User: The target is a DsbA family protein from Actinomycetota.

Target sequence: MPADELTSAQIRPVGADDHVRGDHGQVVVMYADLACPRCAVEALRLRDAGARVAFRHFALKTKHPRSVALACAAEAAGRQGAFWAFHDAIYEDQGHLDDPHLWERCGRLGLDLERFEADRRGEDVLERVRRDTREGMRAGVTGTPAVKRPSVD

Starting minibinder: MKKLSKKEKKELLKEIEDLFMDSVPQPTMEELERYEKGENKNDPEFKKRLFGEGIITFSDEKIKELIKLYKELYKELQ

Reply: The structures and effects described here are a model's predictions, plausible but not verified by measurement.

User: What does L32P + I63L do to the binder?

Reply: The pair is predicted to be neutral. In helix 2, P32 keeps leucine's contact with target W103 and trades target D99 for E117. In helix 4, L63 still lies against target K63 and also reaches T62. Both positions stay nonpolar and in contact, which may be why little changes. The starting design remains the incumbent.

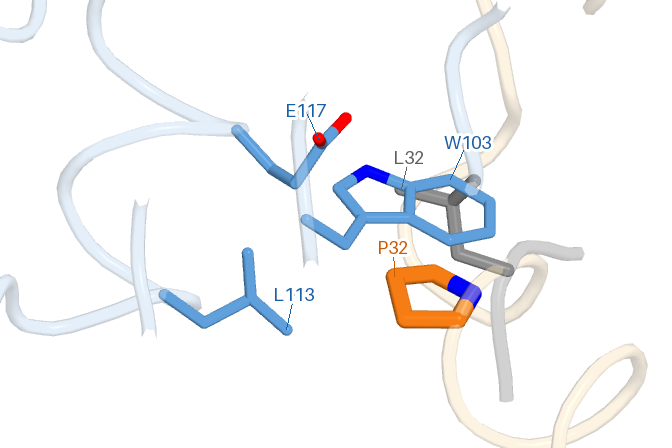
L32P near target W103, L113 and E117, with the old binder laid onto the new pose, the old side chain gray, the new one orange and target residues blue. These views use one predicted model apiece and draw its polar contacts as dashes; a bond that most other predictions lack is treated as absent in the text.

User: How about E17W + F20R?

Reply: Predicted binding is far weaker, and the variant has no reliable placement on the target. In the incumbent's helix 1, E17 rests against target R134, while F20 packs on target L60 and M137 and shares a backbone hydrogen bond with K61. Arginine would put a charge on that hydrophobic patch, and tryptophan removes an acid beside an arginine. Either could be responsible.

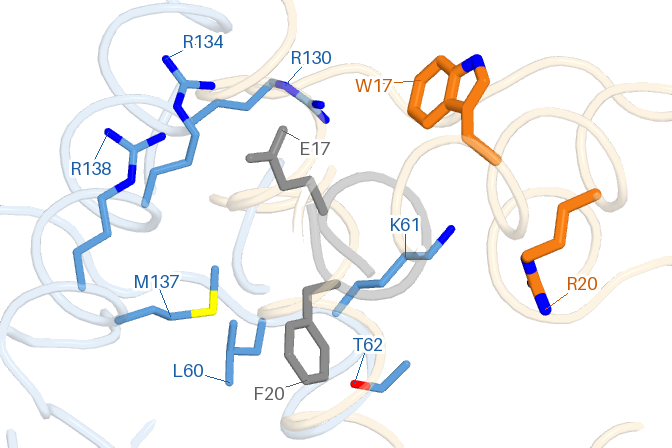
F20R and E17W laid onto the earlier design's pose, near target L60, K61, R134 and M137.

User: And L50R + I56V + T57D?

Reply: Predicted affinity is lower. Binder L50, in helix 3, sits against target D99, but R50 only grazes D98 and P100, forming no salt bridge. In the following loop, D57 gives up threonine's packing on target T62 and P65, and position 56 is marginal either way. The likely cost is trading snug contacts for charges without partners.

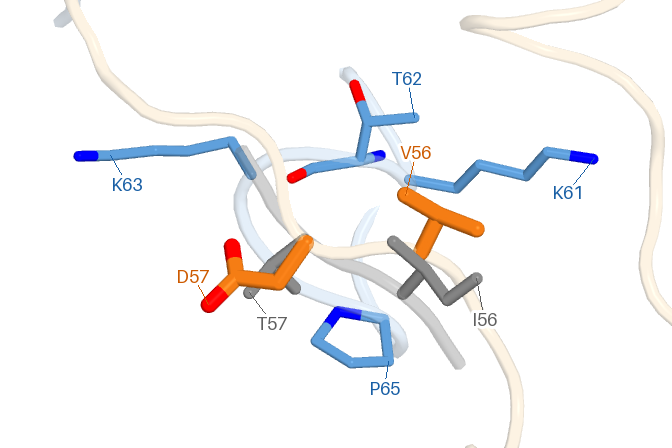
T57D and I56V beside target K61, T62, K63 and P65.

User: What happens with L50W + Y70W?

Reply: Predicted binding is about the same. Binder W50 lies on target P100 instead of D99. In helix 4, W70 keeps tyrosine's contact with target M137 and spreads onto R134 and R138. However, binder D22 loses its salt bridge to target R130, and binder I67 leaves target F58, so gains and losses may cancel.

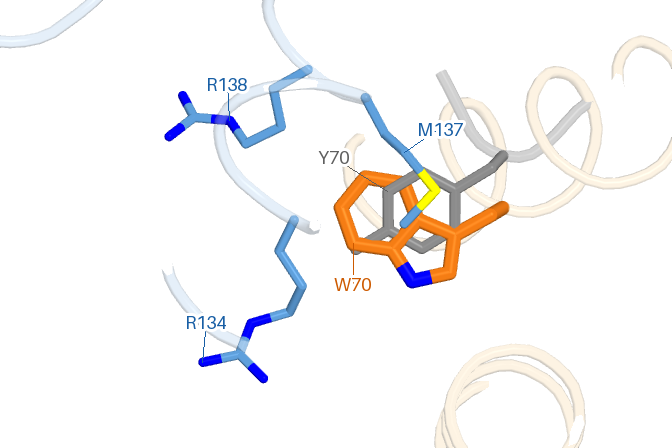
Y70W with target R134, M137 and R138.

User: What about D22Y + I63L + K71A?

Reply: This combination is computed to be neutral. The binder's loop residue 22 exchanges its salt bridge with target R130 for packing on K61. Binder L63 again adds target T62, while A71, in helix 4, loses lysine's contact with target G140 and only brushes M137. Neither lost interaction seems essential.

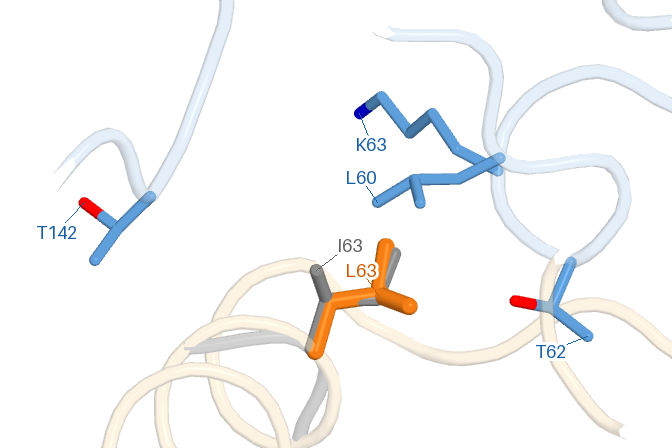
I63L among target L60, T62, K63 and T142.

User: How does Q26A + D60F + I67G fare?

Reply: It is predicted to be strongly deleterious. Binder A26, in the loop after helix 1, touches target R121 but lacks glutamine's hydrogen bond to R120. In helix 4, F60 forfeits the salt bridge with target K63, and G67 abandons isoleucine's packing on target F58, M137 and T142. Glycine also tends to destabilize helices, making it a strong suspect, though all three swaps remove something.

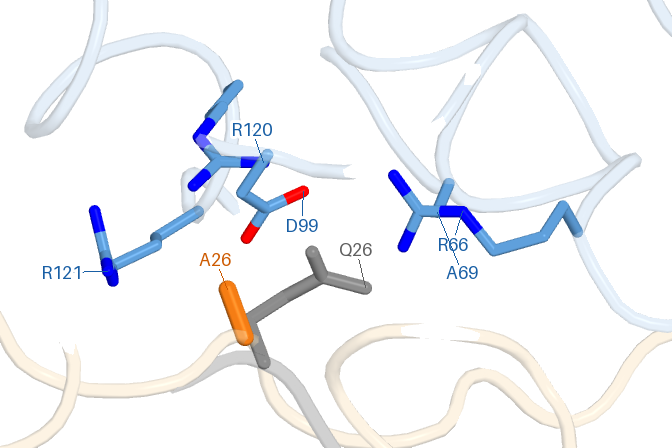
Q26A near target D99, R120 and R121.

User: What comes of F20Y + I67F?

Reply: Predicted affinity is much lower, and the contacts do not explain it. Binder Y20 keeps phenylalanine's interactions and adds target T62, F67 keeps isoleucine's and adds target L60, and binder E17 and Y70 pick up target R138. Both enlarged side chains meet target L60 and M137, so crowding or a poorly accommodated hydroxyl is possible.

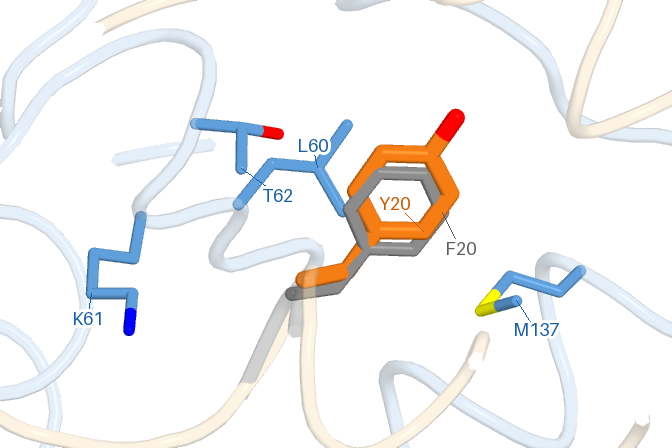
F20Y with target L60, K61, T62 and M137.

User: And L19F + P27R + Y70L?

Reply: These swaps are computed to be highly unfavorable, leaving no dependable bound arrangement. In the incumbent, L19 touches target T62, Y70 touches target M137, and the loop residue P27 rests on target D99 with a backbone hydrogen bond to R121. Arginine there could loosen the loop and repel R121, but its effect cannot be separated from the other two.

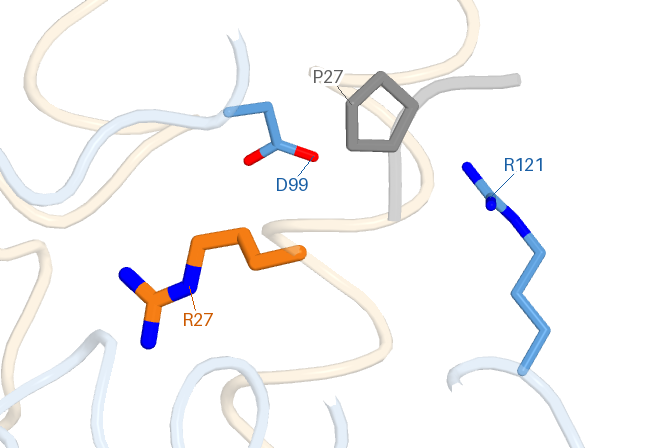
P27R laid onto the earlier design's pose, beside target D99 and R121.

User: What does D18S + R49A do?

Reply: Predicted affinity is essentially unchanged. In helix 1, S18 loses aspartate's salt bridge with target R130. In helix 3, A49 loses the backbone hydrogen bond to target R66 and scarcely reaches it. Both interactions appear dispensable, perhaps because water competes well for such polar groups.

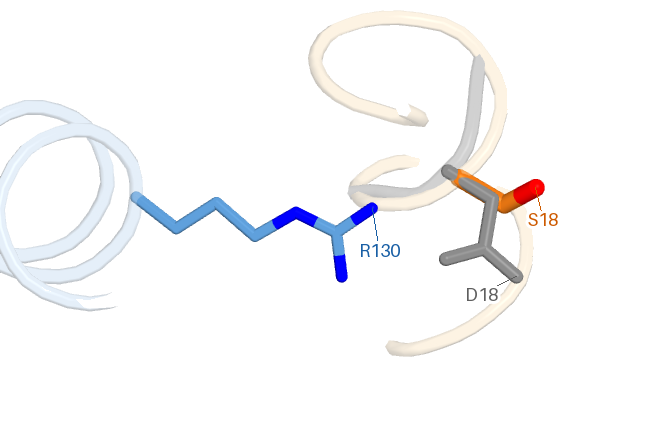
D18S beside target R130.

User: What about Q26M + P27A + M29I?

Reply: The set is predicted to be neutral. Binder M26 replaces the hydrogen bond to target R120 with packing along R120 and R121, while A27 makes backbone hydrogen bonds to both and to target D99. In helix 2, I29 largely loses methionine's contact with target W103. The loop's new interactions may offset that, and the starting design is still the incumbent.

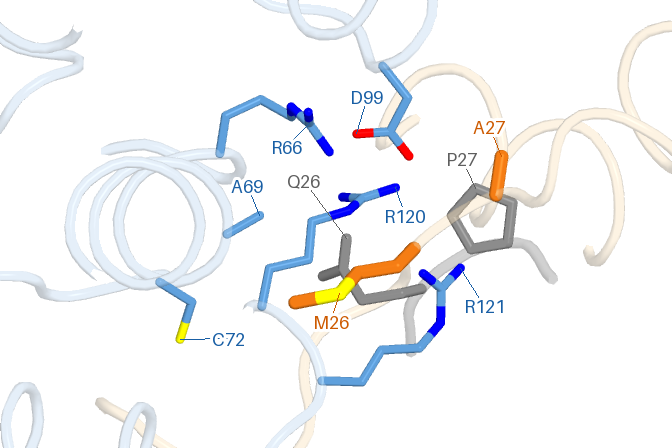
Q26M and P27A near target D99, R120 and R121.

User: How does Q26D + F51Y + T57V turn out?

Reply: Predicted binding is stronger, and this variant becomes the incumbent. Binder D26 turns the hydrogen bond with target R120 into a salt bridge and adds a backbone hydrogen bond to R121. Those arginines plausibly outweigh the like charge of nearby target D99. Binder V57, a nonpolar match for threonine's shape, keeps target P65 and trades T62 for K63. Y51, in helix 3, lacks phenylalanine's steady contact with target D98. The salt bridge is an appealing explanation, but no swap is tested alone.

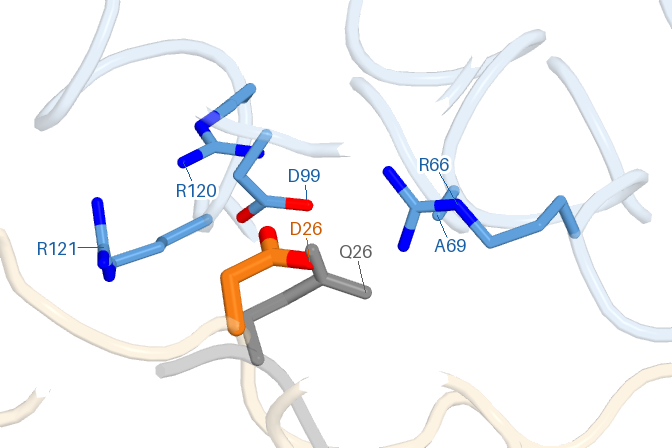
Q26D with target D99, R120 and R121.

User: From there, what does M21L + M29K do?

Reply: Predicted affinity drops. In helix 1, L21 keeps methionine's contacts with target R130 and T133 and adds R134. Binder K29, though, loses the packing on target W103 and L113, a nonpolar surface ill suited to a charge. Binder D18 and D22 also lose their salt bridges to target R130. Since M29I and the loss of each bridge appear in neutral variants, the cause may be the new charge or the combined losses.

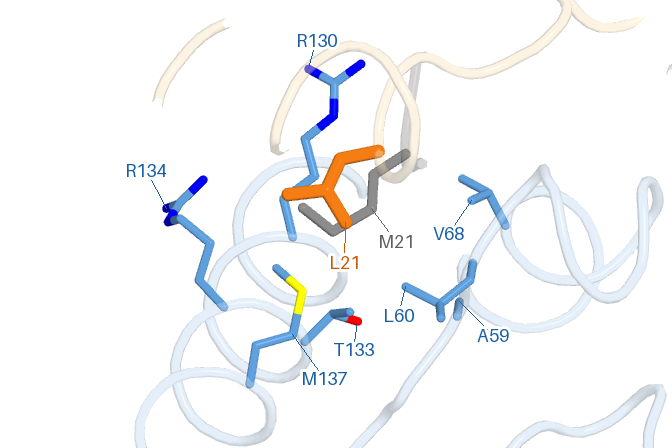
M21L near target R130, T133, R134 and M137.

User: And S23P + L32Y?

Reply: The pair is predicted to be beneficial, making a new incumbent that also keeps the earlier Q26D + F51Y + T57V. Binder P23 touches target L126 as serine does, and Y32 covers target P100 and W103 as leucine does in the previous incumbent. Proline may stiffen the loop, and an aromatic ring may fit those target rings better. Elsewhere, binder E17 gains a salt bridge to target R134, and binder P27 a backbone hydrogen bond to target R120.

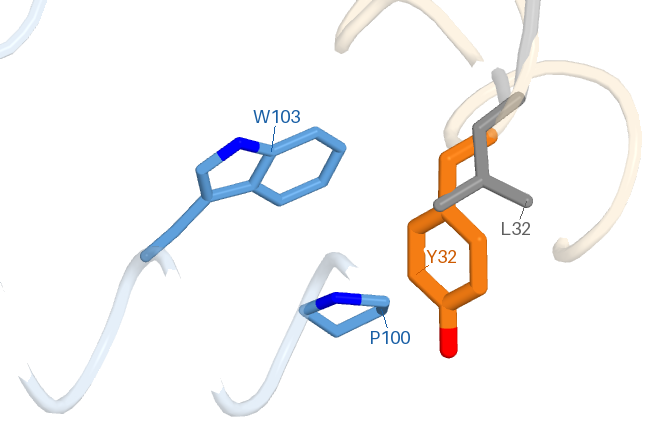
L32Y with target P100 and W103.

User: What about I55E + I56N?

Reply: Predicted binding hardly moves, so the incumbent stays. Binder E55 lies against target P65 as isoleucine does, and position 56 remains barely in reach of target T62. These loop positions probably see enough solvent to accept polar side chains.

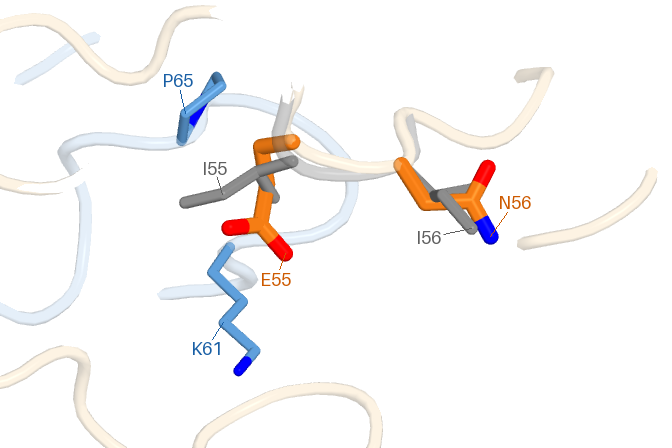
I55E and I56N near target K61 and P65.

User: What is the effect of F20V + D26E?

Reply: It is computed to be unfavorable. Binder V20 retains target L60 and the backbone bond with K61 but falls short of M137. The longer E26 touches target A69 and R120 but lacks aspartate's salt bridge, and binder P27 loses its backbone bond to R120. Side-chain reach may matter at both sites.

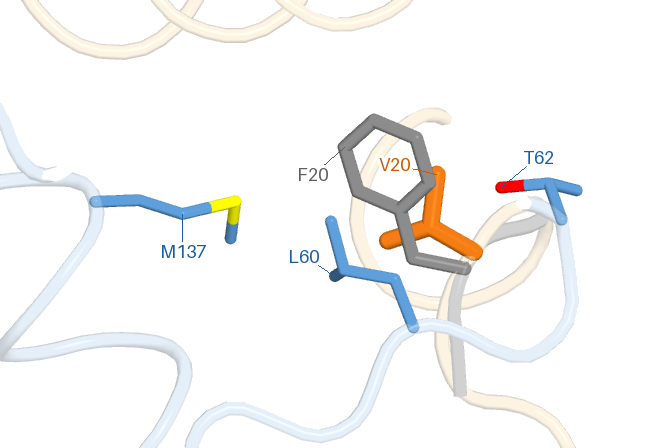
F20V with target L60, T62 and M137.

User: How about F20L + M21F + Y74D?

Reply: Predicted binding is weaker. Binder L20, like valine, keeps target L60 and loses M137, although F21 now reaches M137 alongside R130 and T133. In helix 4, D74 adds a salt bridge to target R138, which tyrosine only packs against. These gains evidently do not compensate, and the missing ring at position 20 is a plausible cause.

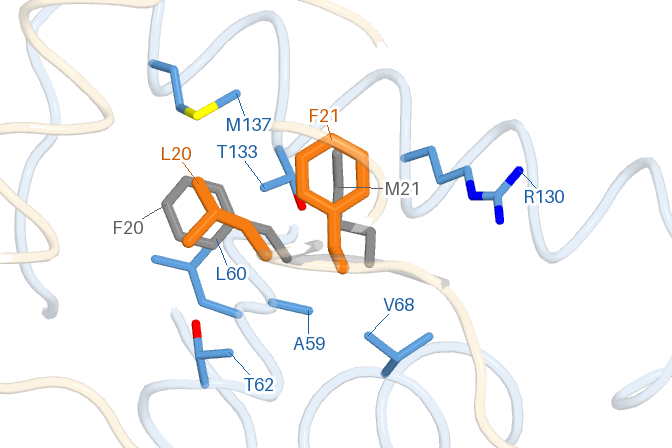
M21F and F20L near target L60, R130, T133 and M137.

User: And P23I + D26R + G52V?

Reply: The variant has lower predicted affinity. Binder I23 moves from target L126 to V68 and A69. R26 hydrogen bonds to the backbone of target R120, but replaces the salt bridge with a like charge. Binder V52, in the loop after helix 3, packs on target P65 and R66, which glycine only skims. Repulsion and the loss of proline's rigidity may outweigh that added contact.

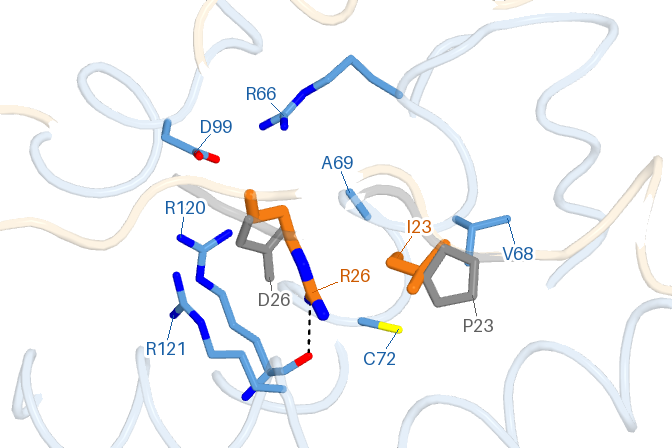
D26R and P23I near target V68, A69, R120 and R121.

User: Which design is best overall, and what does this target want?

Reply: The best carries S23P + Q26D + L32Y + F51Y + T57V. Its predicted binding is far stronger than the starting design's, and its interface is modelled with confidence.

Final sequence: MKKLSKKEKKELLKEIEDLFMDPVPDPTMEEYERYEKGENKNDPEFKKRLYGEGIIVFSDEKIKELIKLYKELYKELQ

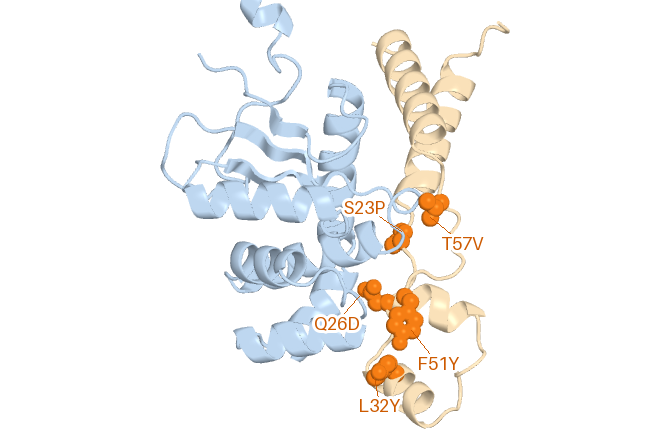
The final complex, with the target pale blue, the binder pale orange and side chains that differ from the start as orange spheres.

Because the swaps come in groups, preferences at single positions are inferences. The predictions favor binder F20 and I67 on the hydrophobic patch formed by target F58, L60 and M137. Every variant replacing either has weaker predicted binding, whether the new side chain is larger or smaller. The backbones of binder F20 and F58 also bond to target K61 and T62.

They favor a short acid at binder position 26 facing target R120, with proline at 23 against target L126 and proline or alanine at 27. Near target W103, they favor nonpolar M29 and aromatic Y32 on the binder, and against target P65, a small uncharged residue such as binder V57. Binder positions 18, 22, 49, 55, 56, 63 and 71 appear more forgiving.

The predictions argue against positive charges at binder positions 20, 26, 27, 29 and 50, an acid at 57, and glycine at 67. Extra contacts alone do not ensure stronger predicted binding, especially when they come with changes to the hydrophobic anchors.